A nanobody against an integrase DNA-binding domain

The starting design is a 119-residue nanobody that sits across the helices and strands of its target, an integrase DNA-binding domain-containing protein from Vibrionaceae. Nothing here has been made or tested in a lab: structures and outcomes alike are computed.

Target: MSITDKQLRAIANSNSYDGPSELNDGEGLIAKISPKANITFQYRCRFNGANKRFRIGKYPTTTLKNARQIHKRMLELRKEGRNPEIALTGETEFVTLKDCVDY

Starting nanobody: QVKLQESGGGLVQPGESLTLSCAVSVRGFSHYAVGWYRQAPGKQREMVASIIGRDFTIYLDSVKGRFTVSRDNTKNTVKLQMNSLKPEDTAIYYCNANNLFDPDGDGYWGQGTQVTVSS

Predicted structure:
Amino acid sequence: MSITDKQLRAIANSNSYDGPSELNDGEGLIAKISPKANITFQYRCRFNGANKRFRIGKYPTTTLKNARQIHKRMLELRKEGRNPEIALTGETEFVTLKDCVDY
Amino acid sequence: QVKLQESGGGLVQPGESLTLSCAVSVRGFSHYAVGWYRQAPGKQREMVASIIGRDFTIYLDSVKGRFTVSRDNTKNTVKLQMNSLKPEDTAIYYCNANNLFDPDGDGYWGQGTQVTVSS
């Protein structure tokens, strides 16, 4: 079920895209793909009863390898019971592990 | 409305050091991932170092241990300390900033600064 770099290169070499709007790499890491074949990596999770999407980066400036590194950091923050959005900025937060779950 | 200015490039000899600086004119600077990219003639642009949010950093394997990226949120600046420079580090170095909380937003690029390492 993992995304491959070959798959992303094929999409990025096109000027249009009519496939699934999201590809999943597991544990909430997704590649969102526009009809113009723009590819953006995001981390999708539930937080405080709401679905949240955190930007990771845009392919190819952000490679699949880089997106996975950033995603791993966001998962670590979630496992520590922290809000990845707030924790990355350095702001103070009070959250539990139950507040953010993967899809 | 986001403006990036790189500085600190130049000509140096192998083994010397340079510090690149990127000034980012943006509100909510702490919400940005800021990265250094480089492009040598005939090569694809590649990520060299990035600082995501407060203190999460990522490095290209070949510069790890030699380059250090850091940010100063009070001055809206990101610096790249480049030690033990090698001829293969010769490239135009670009600053890029991306808002962590705008999933559909575009990144912003600076104009680039030349780094040349020659024997």

Numbering runs sequentially along each chain, with no antibody scheme. The binder's CDR2 loop lies against the target's helical residues Gln69, Ile70, Arg73 and Leu88. CDR3 reaches Arg55 on a target strand, along with Glu85 and Thr89. From the framework, Tyr37 meets target Thr61, and Asp61 forms a salt bridge with target Lys65.

The first round tries L100I in CDR3, where the leucine only grazes target Arg55. The binder carrying it is predicted to match the running best, so leucine stays. Isoleucine makes a backbone-to-backbone hydrogen bond with Arg55, while binder Tyr37 loses its bond to target Thr61. These similarly sized hydrophobic side chains seem interchangeable here.

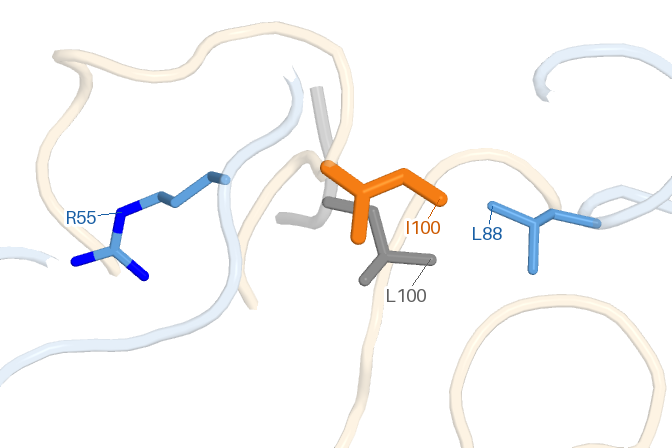
L100I near target Arg55 and Leu88, with the old side chain in gray, the new one in orange and target residues in blue. Dashes in these pictures mark polar contacts in a single prediction; the text goes by what most predictions agree on, which may be fewer bonds.

L100E puts an acid in place of that same leucine. Predicted binding moves sharply downward, and the binder finds no reliable placement. Although target Arg55 offers an opposite charge nearby, the site probably prefers a nonpolar side chain.

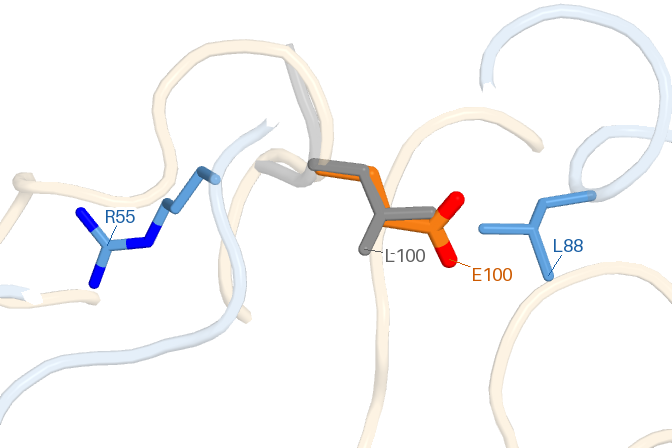
L100E overlaid on the earlier design's pose, with target Arg55 and Leu88.

S30N changes a CDR1 serine that brushes target Thr89. It leaves the modelled hold about as it was and is not kept. The asparagine hydrogen-bonds to target Glu91, but such a bond may be worth little when water can supply the same thing.

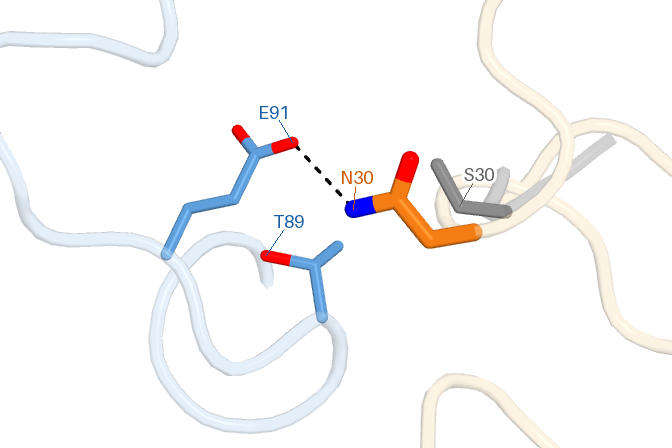
S30N beside target Thr89 and Glu91.

F101L replaces a CDR3 phenylalanine resting on target Glu85 and Thr89. With this mutation, binding is expected to improve, and the variant becomes the running best. Leucine keeps both contacts and adds target Phe54. Nearby, binder Leu100 settles against target Leu88, and binder Pro103 reaches target Gln42 and Arg53. A smaller, more flexible side chain may let the loop seat better.

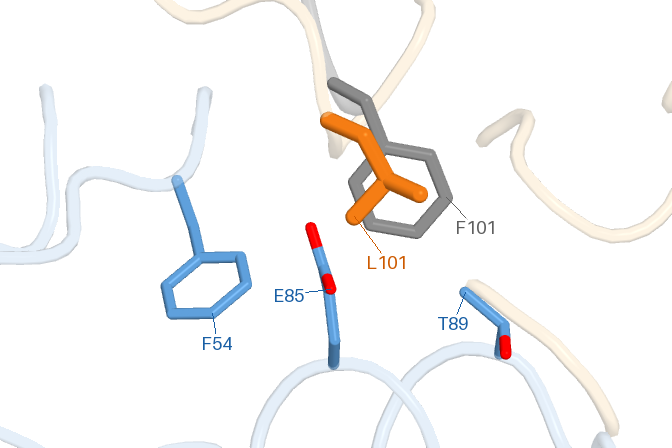
F101L with target Phe54, Glu85 and Thr89.

L101Y swaps the new leucine, nestled among target Phe54, Glu85 and Thr89, for tyrosine. The model suggests much lower affinity, so leucine stays. The tyrosine holds no consistent contact with the target. Since phenylalanine did make contact here, the added hydroxyl probably makes the ring too long or too polar.

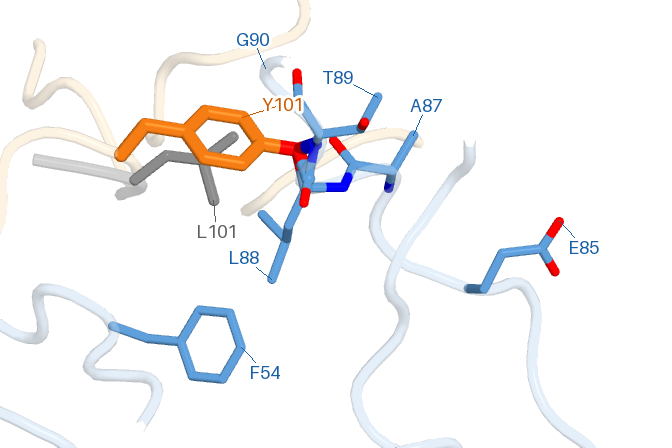
L101Y with target Phe54, Glu85, Leu88 and Thr89.

L100R returns to Leu100, which now lies against target Leu88 and pairs backbones with target Arg55. This binder is predicted to fall far short of the running best, and it has no dependable pose. With both charges faring badly, the likely problem is losing hydrophobic packing.

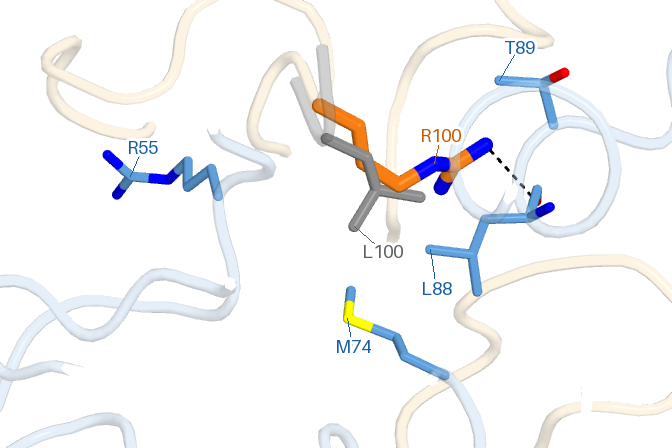
L100R with target Arg55, Met74, Leu88 and Thr89.

N99Q lengthens a CDR3 asparagine that has only glancing contact with target Arg55. Computed binding drops steeply. Glutamine is just as peripheral, and binder Trp109 loses target Thr61. The contacts do not explain so large a fall, though the asparagine may help shape the loop.

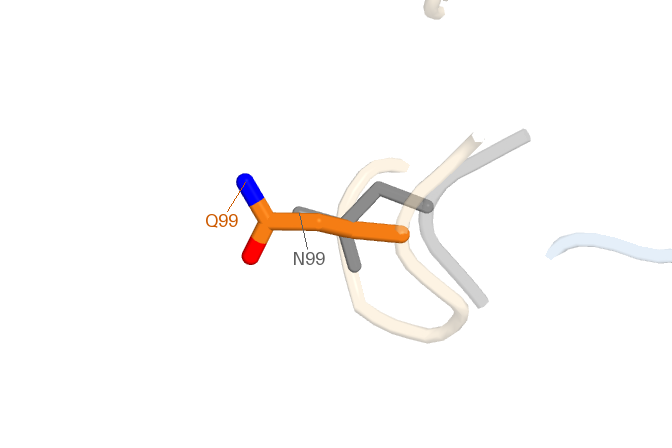
N99Q, with no target residue close enough to be drawn.

L100A trims the leucine beside target Arg55 and Leu88 to a methyl group. The predicted grip is far looser. Alanine still touches Leu88, but the backbone bond to Arg55 is gone. Being nonpolar is apparently not enough: the side chain may need bulk to hold the backbone in place.

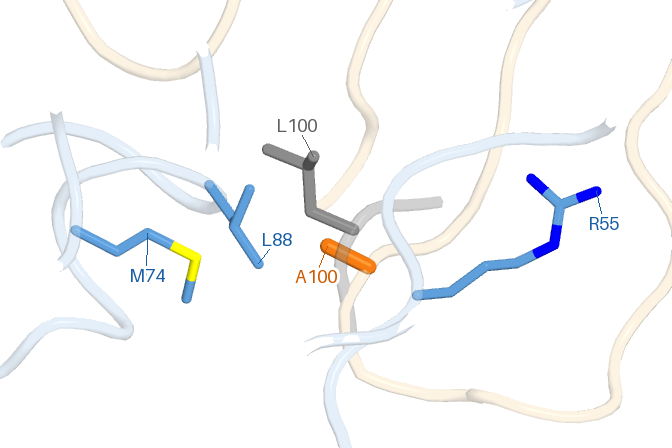
L100A with target Arg55, Met74 and Leu88.

G105P alters a CDR3 glycine whose backbone hydrogen-bonds to target Arg55. With proline introduced, binding is expected to weaken greatly, and no trustworthy pose emerges. Proline restricts the backbone and lacks an amide hydrogen, either of which could disrupt how this stretch meets the target.

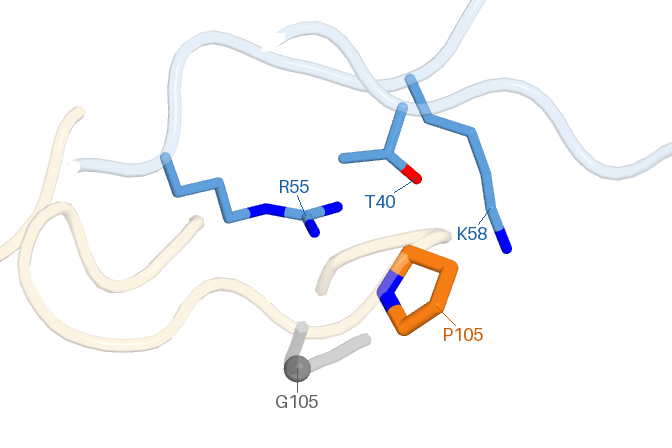
G105P overlaid on the earlier design's pose, with target Thr40, Arg55 and Lys58.

I52M changes a CDR2 isoleucine that leans on target Ile70. The model puts affinity higher than before, and the mutation joins F101L in the running best. Methionine reaches target Arg73 and Met74, while binder Gly53 and Arg54 gain hydrogen bonds to the backbones of target Leu88 and Gly90, respectively. The longer, unbranched chain probably fits further along the helix.

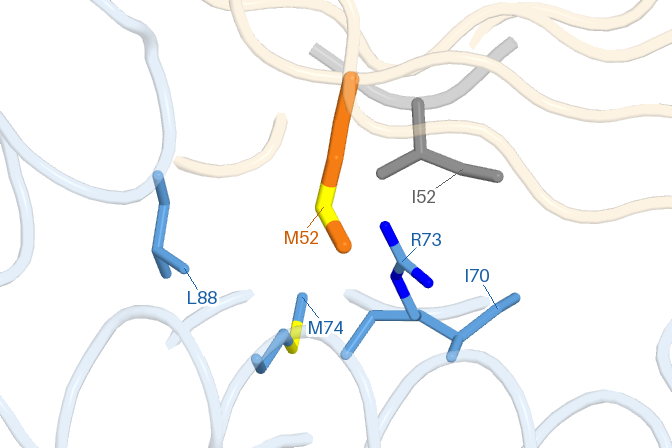
I52M with target Ile70, Arg73, Met74 and Leu88.

D104A removes a CDR3 aspartate that forms a salt bridge with target Lys32 and a hydrogen bond with target Gln42. The resulting binder is predicted to underperform the running best by a wide margin. Alanine makes neither interaction and merely skims target Gln42 and Arg55. The acid looks like an anchor on these positively charged strands.

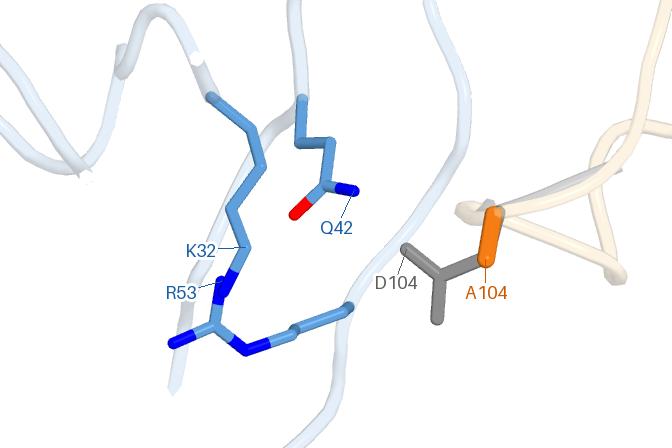
D104A with target Lys32, Gln42 and Arg53.

L100V shortens Leu100, still next to target Arg55 and Leu88, by one carbon. Per the model, binding moves downward. Valine keeps the backbone bond and Leu88 and even adds target Phe54, though binder Met52 loses target Arg73. It may be a little too small to fill the space.

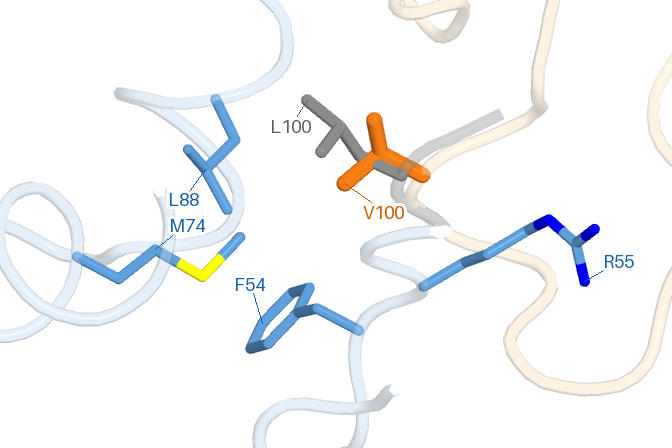
L100V with target Phe54, Arg55, Met74 and Leu88.

L100Y instead offers target Arg55 and Leu88 an aromatic ring in place of the leucine. It leaves the modelled hold looser. Both contacts survive, but binder Met52 slips from target Arg73 and Met74 back to Ile70. The ring may crowd the neighboring CDR2 contacts.

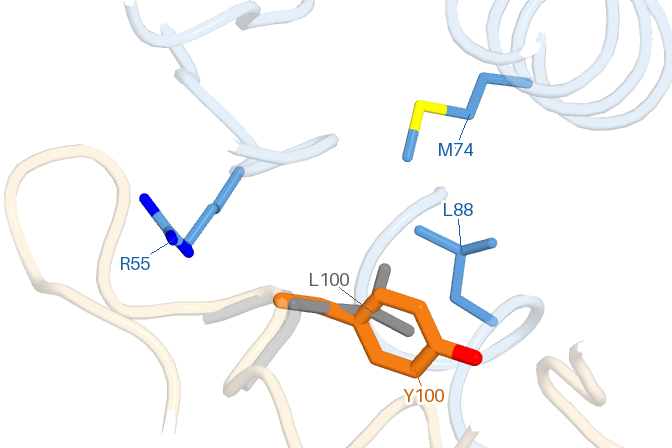
L100Y with target Arg55, Met74 and Leu88.

L100Q trades the leucine by target Arg55 and Leu88 for a polar, uncharged residue of similar size. Binding is expected to become far weaker. The pose shifts, the backbone bond disappears, and glutamine makes only faint contacts. This suggests that polarity is unwelcome here even without a charge.

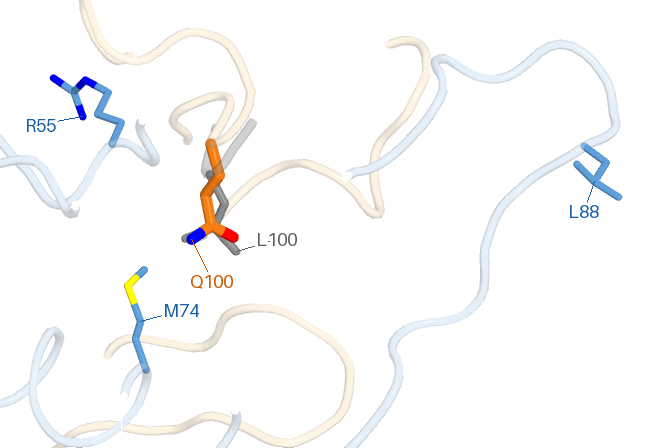
L100Q with target Arg55, Met74 and Leu88.

N98Y replaces a CDR3 asparagine that both lies against and hydrogen-bonds to target Arg55. The model suggests affinity far below that of the running best. Tyrosine contacts Arg55 and target Ile56 and bonds to the Ile56 backbone, but the Arg55 hydrogen bond is lost, as are binder Met52's contacts with target Arg73 and Met74. The compact amide probably suits this spot better than a bulky ring.

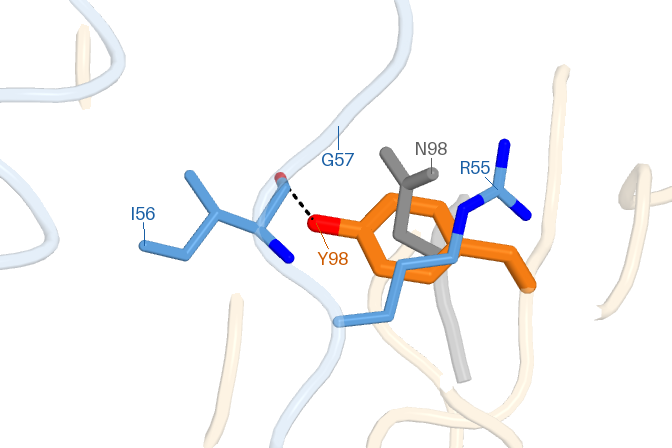
N98Y with target Arg55, Ile56 and Gly57.

I58L reshapes a CDR2 isoleucine touching target Gln69, Ile70 and Arg73. The binder carrying it is predicted to outperform the running best, and it takes over. Leucine keeps Gln69 and Ile70 but gives up Arg73, which now forms a salt bridge with binder Asp55. Binder Phe56 also regains target Ile70. Moving the side chain's branch point may let the loop settle into these contacts.

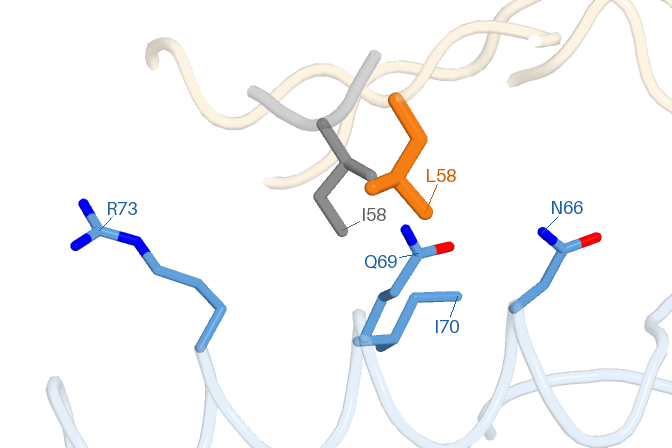
I58L with target Asn66, Gln69, Ile70 and Arg73.

The best design overall carries I52M/I58L/F101L. Its predicted binding is far better than that of the start, and its interface is modelled with confidence.

Final nanobody: QVKLQESGGGLVQPGESLTLSCAVSVRGFSHYAVGWYRQAPGKQREMVASIMGRDFTLYLDSVKGRFTVSRDNTKNTVKLQMNSLKPEDTAIYYCNANNLLDPDGDGYWGQGTQVTVSS

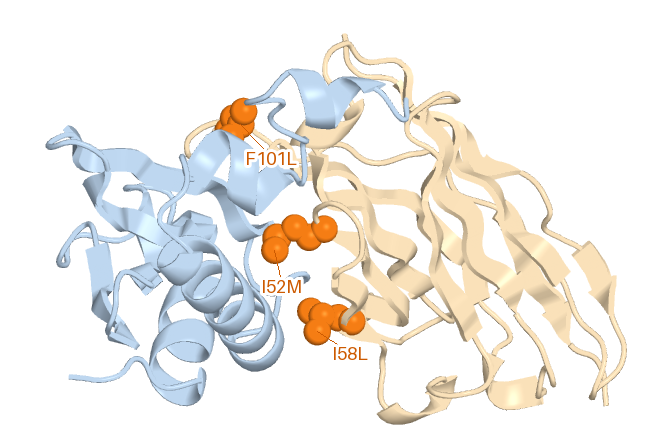
The whole final complex, with the target in pale blue, the binder in pale orange and side chains that differ from the start as orange spheres.

Against the target helix bearing Gln69, Ile70, Arg73 and Met74, the predictions favor flexible hydrophobic side chains: methionine at binder position 52 and leucine at 58, flanking Phe56. Binder Asp55 and Asp61 add salt bridges to target Arg73 and Lys65, though neither was varied. Near target Phe54, Leu88 and Thr89, the predictions favor medium-sized aliphatic residues: leucine or isoleucine at binder position 100, and leucine at 101.

Along the target's strands, they favor keeping CDR3's polar contacts and shape. That means Asn98 and the Gly105 backbone against target Arg55, Asn99 within the loop, and Asp104 facing target Lys32, Gln42 and Arg53. The changes to avoid in the binder are charged, polar, smaller or aromatic residues at 100, tyrosine at 98 or 101, glutamine at 99, proline at 105, and loss of the acid at 104.